Target, the transcriptional regulator MraZ from Clostridia: MFMGEYNHIIDAKGRIIVPSKFRDSLGEHFVVTVGLDGCLFVYPNEEWQHFVEQLKNLPGNKEARQLQRYFMAGAADCEVDKQGRILIPGNLRQHAGLDKDIVFVGVLSKIEIWSKERWESNSYDNMDEIADHMSEFGLSF

Starting minibinder, 63 residues: DEEIREEIPELIKLLFRLVKQLIRAKKNGGGSPFIINFLKDEIQETYDVIQEKMEELAEAENQ

Backbone model:
């Protein structure tokens, strides 16, 4: 389970230190792909296979092919180097606008990578609307 | 006990962010059914983990 926020810096070559809290659960080999809202998704191999199964189970229509192309064509196999870093391919760095300050965010079964600028612009600013949607799910605290 | 107490607020923050993400996905062109369901599944999983952690905390405090 991945949880929490960790601030790091991407270097000029596109490498980022993986938070030590995430390394064991992430494993030696994992997948990085395009995410939602201009972030990157990082999946351990088992969780990547589950996500791929969801994509494969879509009805065979134009929208399904576009989604499969989006996530699969963007996907890159990655591994942690001896210094605990991963190399983010240039196309994925461009997708997420990664430059210098970045944030690793744990989202249970996966990790998200955000530029710090995009992460900060993704703040909670309409709590009434959020609460209304939570009620639609039958969620209460 | 202290680890659970620290985790619950972070999970609630994650839950609110995911709900906001779902709201945006619904507004932007009606959203893809796949993306909507993907986010709904993540919201449900996060909520379930929160409930599990709250039950664990309540049990620990009764001992």
């Amino acid at each position: 389970m991945f949880m929490g926020e960790y601030n790091h810096i991407i270097d000029a070559k596109g490498r980022i230190i993986v938070p030590s809290k995430f390394r064991d659960s992430l494993g030696e080999h994992f997948v990085v792909t395009v995410g939602l809202d201009g972030c990157l998704f990082v999946y351990p191999n088992e969780e990547w296979q589950h996500f791929v199964e969801q994509l494969k189970n879509l009805p065979g229509n134009k929208e399904a092919r576009q989604l499969q192309r989006y996530f699969m064509a963007g996907a890159a196999d990655c591994e942690v180097d001896k210094q605990g870093r991963i190399l983010i391919p240039g196309n994925l760095r461009q997708h997420a606008g990664l430059d210098k300050d970045i944030v690793f965010v744990g989202v249970l079964s996966k990790i998200e990578i955000w530029s710090k600028e995009r992460w900060e612009s993704n703040s909670y600013d309409n709590m009434d609307e959020i609460a209304d949607h939570m009620s639609e799910f039958g969620l209460s605290f | 006990d202290e680890e659970i107490r620290e985790e619950i607020p972070e999970l609630i923050k994650l839950l609110f962010r995911l709900v906001k993400q779902l709201i945006r996905a619904k507004k932007n062109g009606g959203g893809s059914p796949f993306i909507i369901n993907f986010l709904k599944d993540e919201i449900q999983e996060t909520y379930d983990v929160i409930q599990e952690k709250m039950e664990e905390l309540a049990e620990a405090e009764n001992q």

The binder laid two helices across a largely hydrophobic site. Helix 1 ran past target M3, V107, W119 and I130, pairing its basic residues with surrounding acids. Helix 2 reached from a patch around target L36, F51 and L67 to target F137, L139 and F141. All structures and outcomes were computed by prediction, not measured. Each candidate added swaps to the baseline, the best binder so far, and these were kept only where stated.

Candidate 1 was K13Y/F16S/R17Q/F34G. In helix 1, K13 and R17 had formed salt bridges with target E5 and E112, and F16 had touched target M127, I130 and M134. In helix 2, F34 had nestled among target F51, Q54, L55, L58 and L67. With these swaps installed, the design was predicted to be a far inferior binder. No reliable pose emerged, plausibly because aromatic packing and charge pairing were stripped together.

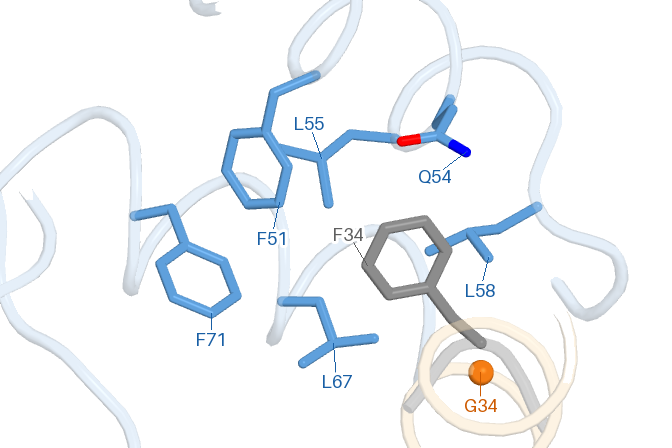
F34G beside target F51, L55, L58 and L67, with the old side chain gray, the new one orange and target residues blue. Here and below, any dashes link polar atoms that lie close in one sampled model; the text counts only contacts that most of the models share.

Candidate 2, L11Y/V49M, changed a helix 1 leucine resting on target M3 and a helix 2 valine grazing target M1 and L108. Set against the baseline, its predicted binding was inferior. Its placement was uncertain, so crowding by the larger side chains was only a guess.

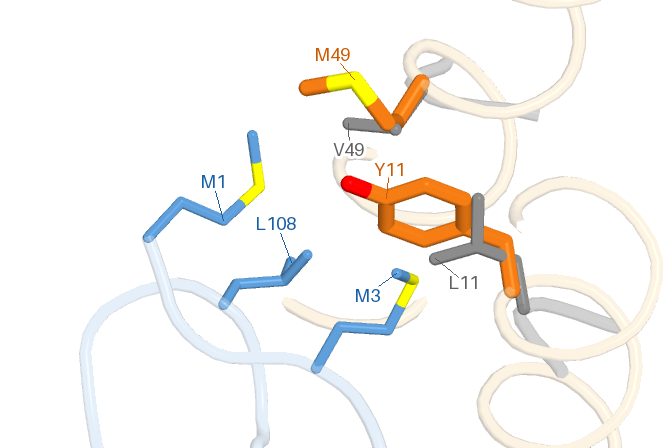
L11Y/V49M near target M1, M3 and L108.

Candidate 3 was L14R/Y47F. Binder L14 had covered target V107 and L108, while Y47, in helix 2, had met target L139 and F141. Modelled binding worsened sharply. The binder could not be placed with confidence; burying a charge against nonpolar residues was a plausible cause, though neither swap was isolated.

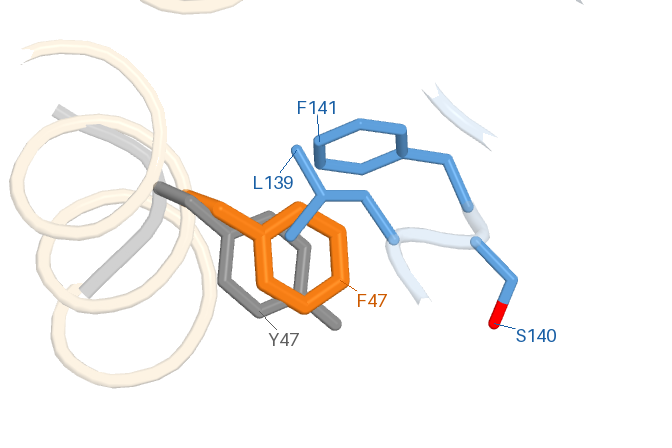
Y47F laid onto the earlier design's pose, beside target L139, S140 and F141.

Candidate 4 was K20M/R24A/K40F/E45W. Binder K20 and R24 had paired with target D125 and D37, and helix 2's K40 and E45 had leaned on target F137 and L108. The swaps greatly reduced predicted affinity. No dependable complex resulted, perhaps because the target's acids lost their partners while helix 2 gained bulky rings.

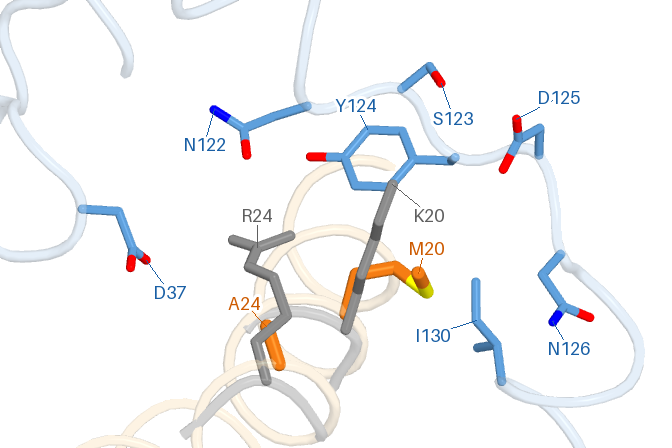
K20M/R24A near target D37, D125 and I130.

Candidate 5 was L18M/F34S/E42D/I50V. Binder L18 had skimmed target V107, F34 had filled the patch around target L55, E42 had paired with target K110, and I50 had touched target F141. The prediction for this set was much weaker affinity. Its pose was unresolved, but the shortened helix 2 side chains may have fallen short of their partners.

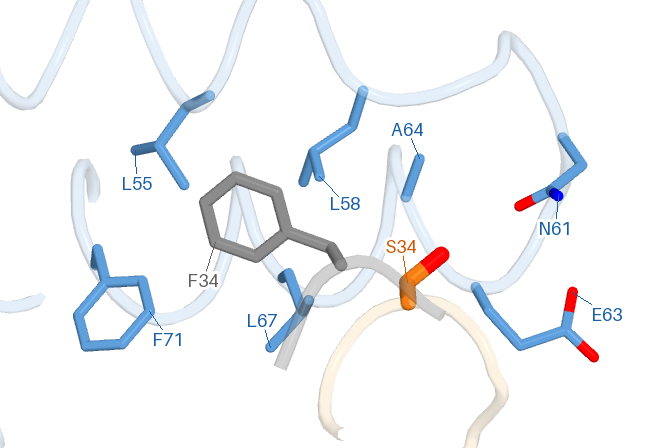
F34S beside target L55, L58, L67 and F71.

Candidate 6, F16Y/K20R, altered the ring lying on target M127, I130 and M134 and the lysine that bridged to target D125 and touched target I130. With the pair installed, the design was predicted to be a superior binder, and it became the baseline. Both residues kept those contacts, and R20 also reached target S123. These conservative swaps probably refined an existing fit, though their contributions could not be separated.

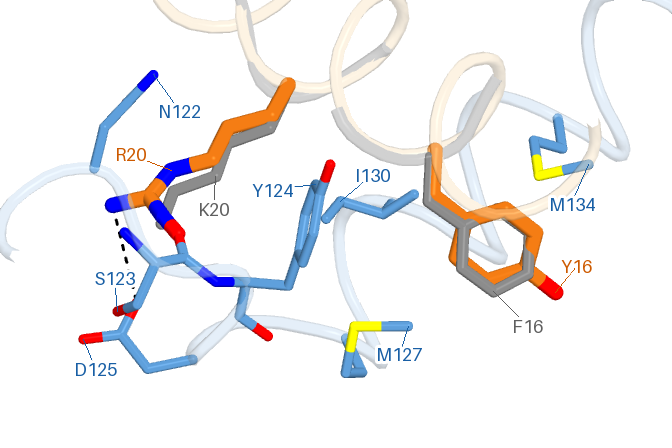
F16Y/K20R among target S123, D125, M127, I130 and M134.

Candidate 7 was V19A/I35L. Helix 1's V19 had sat against target I130 and M134, and helix 2's I35 against target L36, L67 and F71. Compared with the baseline, its computed binding was far inferior. There was no trustworthy pose to inspect, but shrinking one side chain and reshaping the other may have loosened both helices' packing.

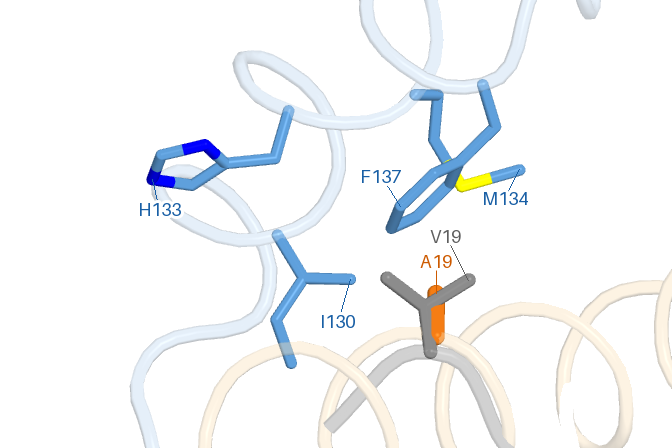
V19A beside target I130, H133, M134 and F137.

Candidate 8, E42R/Y47F, changed the acid paired with target K110 and the ring on target L139 and F141. Predicted binding worsened greatly. The binder's position was uncertain; repulsion between its R42 and target K110 seemed likely, although a cost from Y47F was not excluded.

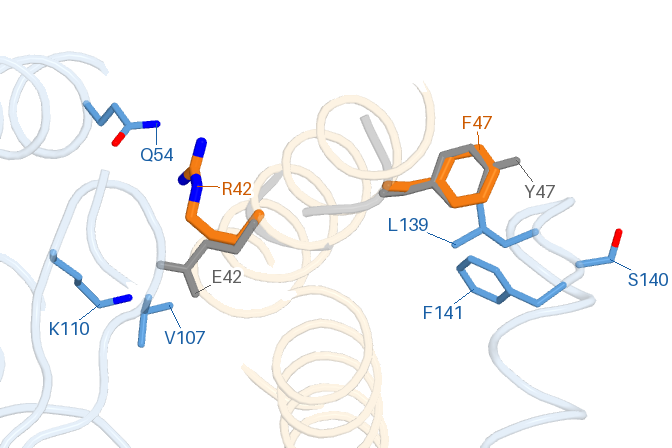
E42R/Y47F with target K110, L139 and F141.

Candidate 9 was R17M/V19M/K26Q/I35L. Binder R17 had engaged target E112 and W119, V19 had met target I130 and M134, K26 had brushed target H133, and I35 had touched target L36, L67 and F71. The swaps reduced predicted affinity. Binder M19 added target H133 and F137, but M17 kept only target W119, L35 kept only target L36, and binder F34 slipped off target F51 and Q54. Losing a polar contact and some helix 2 packing probably outweighed the gains.

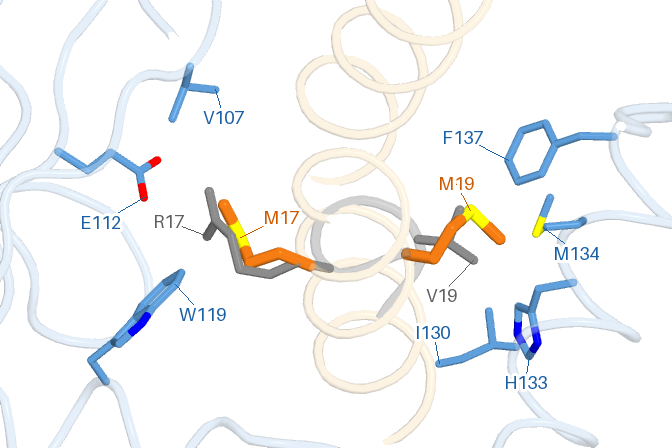
R17M/V19M near target E112, W119, I130 and F137.

Candidate 10, E10I, changed a helix 1 glutamate that had touched target M3 at the start but had no consistent partner in the baseline. The prediction here was much improved affinity, and the swap was carried forward. Binder I10 settled against target M3, while binder L15 lost target M134. A branched hydrocarbon likely suited the nonpolar methionine better than a carboxylate, which is costly to remove from water.

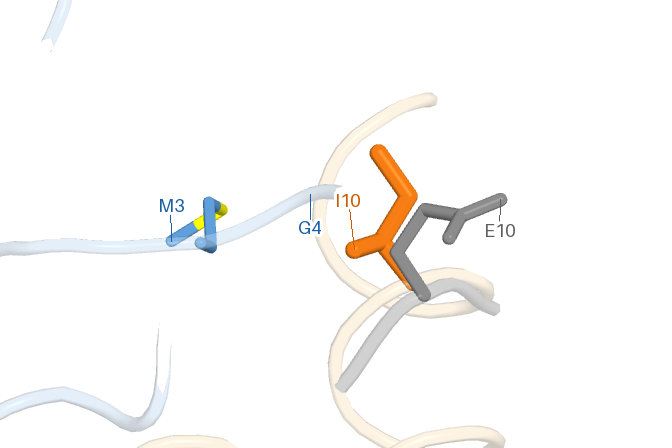
E10I beside target M3 and G4.

Candidate 11 was I23A/Y47H. Helix 1's I23 had contacted target Y124, E129, I130 and H133; binder Y47 had lain on target L139 and F141 and hydrogen-bonded to the backbone of target S140. With both installed, the design was predicted to be a roughly equivalent binder. Binder A23 kept only target H133, and H47 retained its packing without the hydrogen bond, suggesting that the lost contacts mattered little.

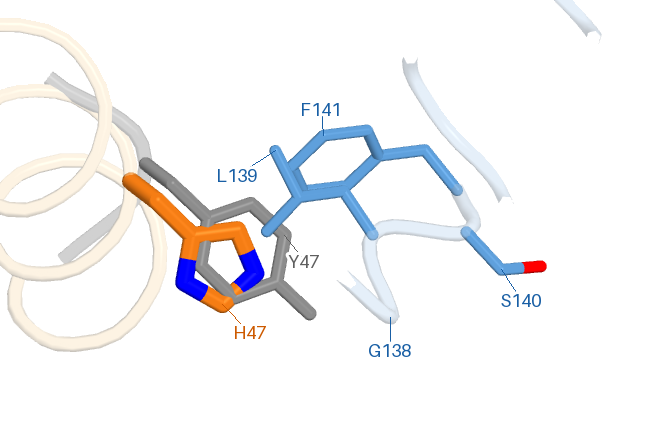
Y47H beside target L139, S140 and F141.

Candidate 12, F34Q, replaced only the ring seated among target F51, Q54, L55, L58 and L67. Against the baseline, its modelled binding was far inferior. The glutamine touched just target A64 and L67, and a salt bridge gained between binder R24 and target D37 did not compensate. This patch apparently needed a large nonpolar group, consistent with the earlier candidates carrying glycine or serine here.

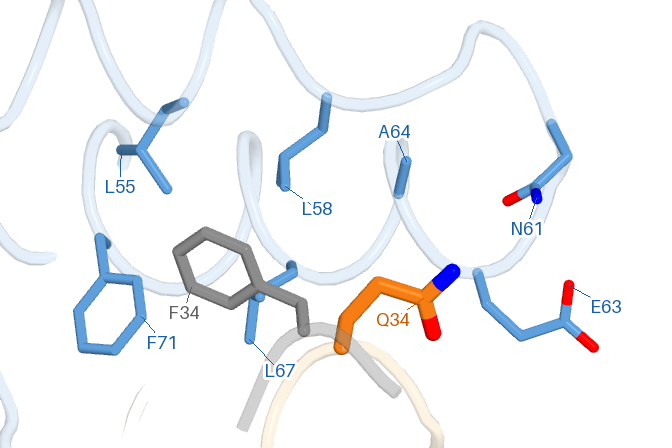
F34Q among target L55, L58, A64 and L67.

Candidate 13 was Y47H alone, at the tyrosine contacting target L139, S140 and F141. Predicted binding held about level. The histidine preserved both the packing and the backbone hydrogen bond, while binder Q51 and M54 picked up target S140 and F141. A smaller polar ring seemed able to do the same job.

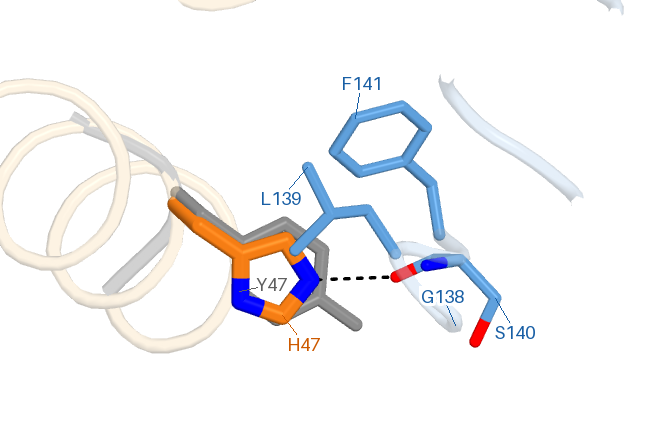
Y47H along target G138 to F141.

Candidate 14 was I10L/R20V/E45R/Q51N. Binder I10 had rested on target M3, R20 had hydrogen-bonded to the backbone of target Y124, E45 had touched target L108, and Q51 had grazed target S140 and F141. The swaps sharply reduced expected affinity. Binder L10 shifted to target G4, V20 met target Y124 and I130 without that bond, and binder R45 and N51 made little or no contact. Any of these changes could have contributed.

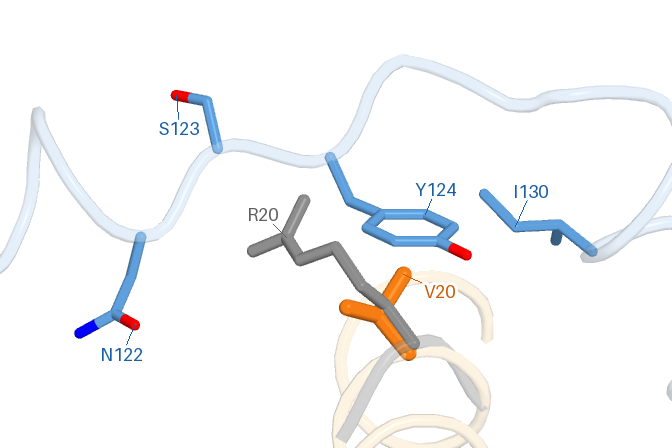
R20V near target S123, Y124 and I130.

Candidate 15 was R17Y/Q21K/I23A/L39Y. Binder R17 had bridged to target E112 and touched target W119, Q21 had hydrogen-bonded to target D37, I23 had met target Y124, E129, I130 and H133, and L39 had scarcely reached target L36. The prediction for this set was improved affinity, and all four joined the baseline. Binder Y17 hydrogen-bonded to target E112 while lying against target W119, and K21 formed a salt bridge with target D37 and a hydrogen bond with target N122. Binder Y39 leaned on target L36, and A23 kept target E129 and H133. Better polar pairing and fuller packing probably helped, but no swap could be credited alone.

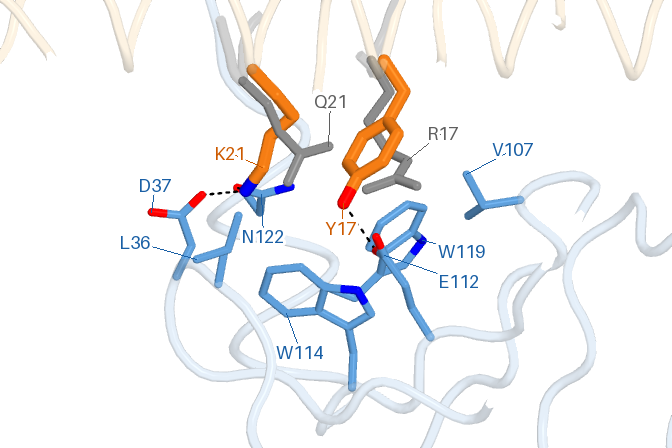
R17Y/Q21K among target D37, E112, W119 and N122.

Candidate 16, Y47I, removed the ring lying on target L139 and F141. With isoleucine installed, the design was predicted to be about as good a binder, and tyrosine stayed. Binder I47 touched target F137 and L139, suggesting that packing here did not require an aromatic ring.

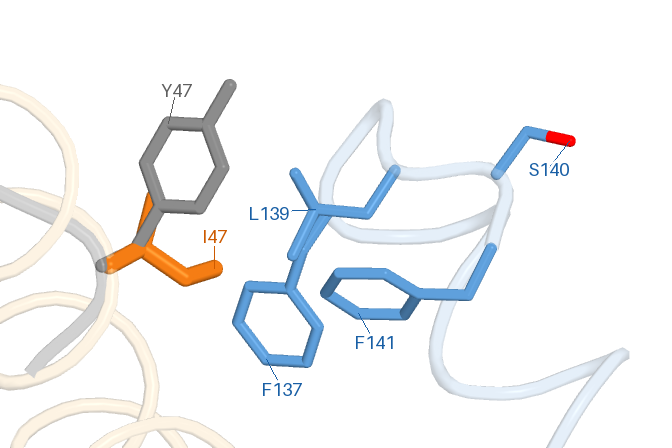
Y47I beside target F137, L139 and F141.

Candidate 17 was E7W/A23K/P33K/I50E. Binder E7 had touched target M3, A23 had met target E129 and H133, P33 had brushed target E63, and I50 had rested on target F141. Set against the baseline, its predicted binding was far inferior. No credible pose was available to explain this, though a charge facing target F141 or crowding near target M3 was a possible cause.

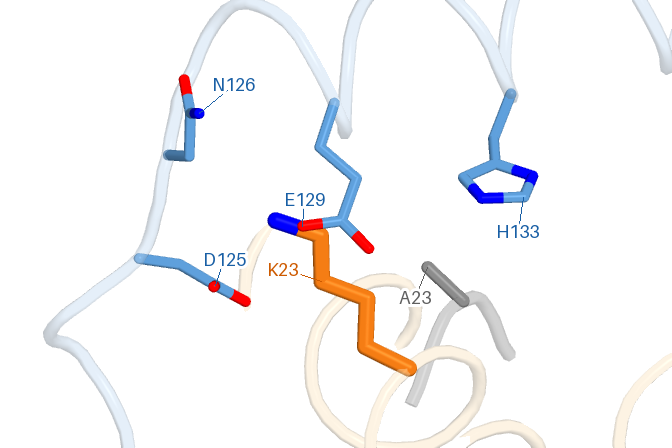
A23K laid onto the earlier design's pose, near target D125, E129 and H133.

The best design was candidate 15, which carried E10I/F16Y/R17Y/K20R/Q21K/I23A/L39Y and was predicted to bind far better than the start.

Final sequence: DEEIREEIPILIKLLYYLVRKLARAKKNGGGSPFIINFYKDEIQETYDVIQEKMEELAEAENQ

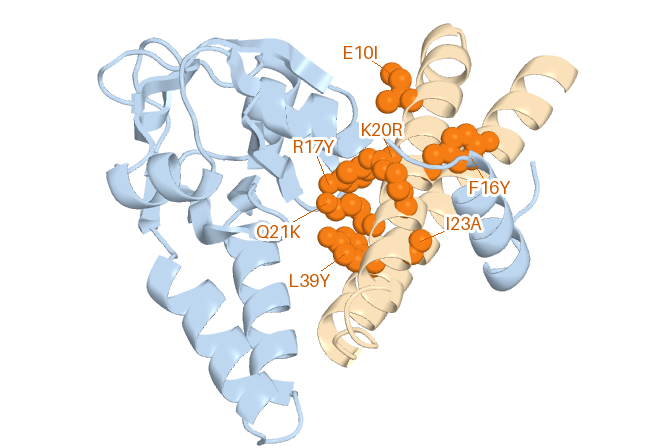
The whole final complex, with the target pale blue, the binder pale orange and side chains that differ from the start as orange spheres.

The predictions favored hydrophobic anchors on both helices. The clearest evidence, from single swaps, supported isoleucine at binder position 10 against target M3 and phenylalanine at 34 among target F51, L55, L58 and L67. Binder L14, V19, I35, F38, I43 and I50 supplied further nonpolar packing, but were changed only in groups or not at all.

Around those anchors, the favored combinations had tyrosines at binder positions 16, 17 and 39, facing target I130, E112 and L36 respectively, and basic residues at 20 and 21 for target D125 and D37. They also kept binder K13 opposite target E5 and binder E42 opposite target K110. Position 23 tolerated alanine, and 47 accepted histidine or isoleucine. The predictions argued against a small or polar residue at 34 and, less directly, against charges at 14 or 50, a reversed charge at 42, leucine at 35, and nonpolar replacements at 20.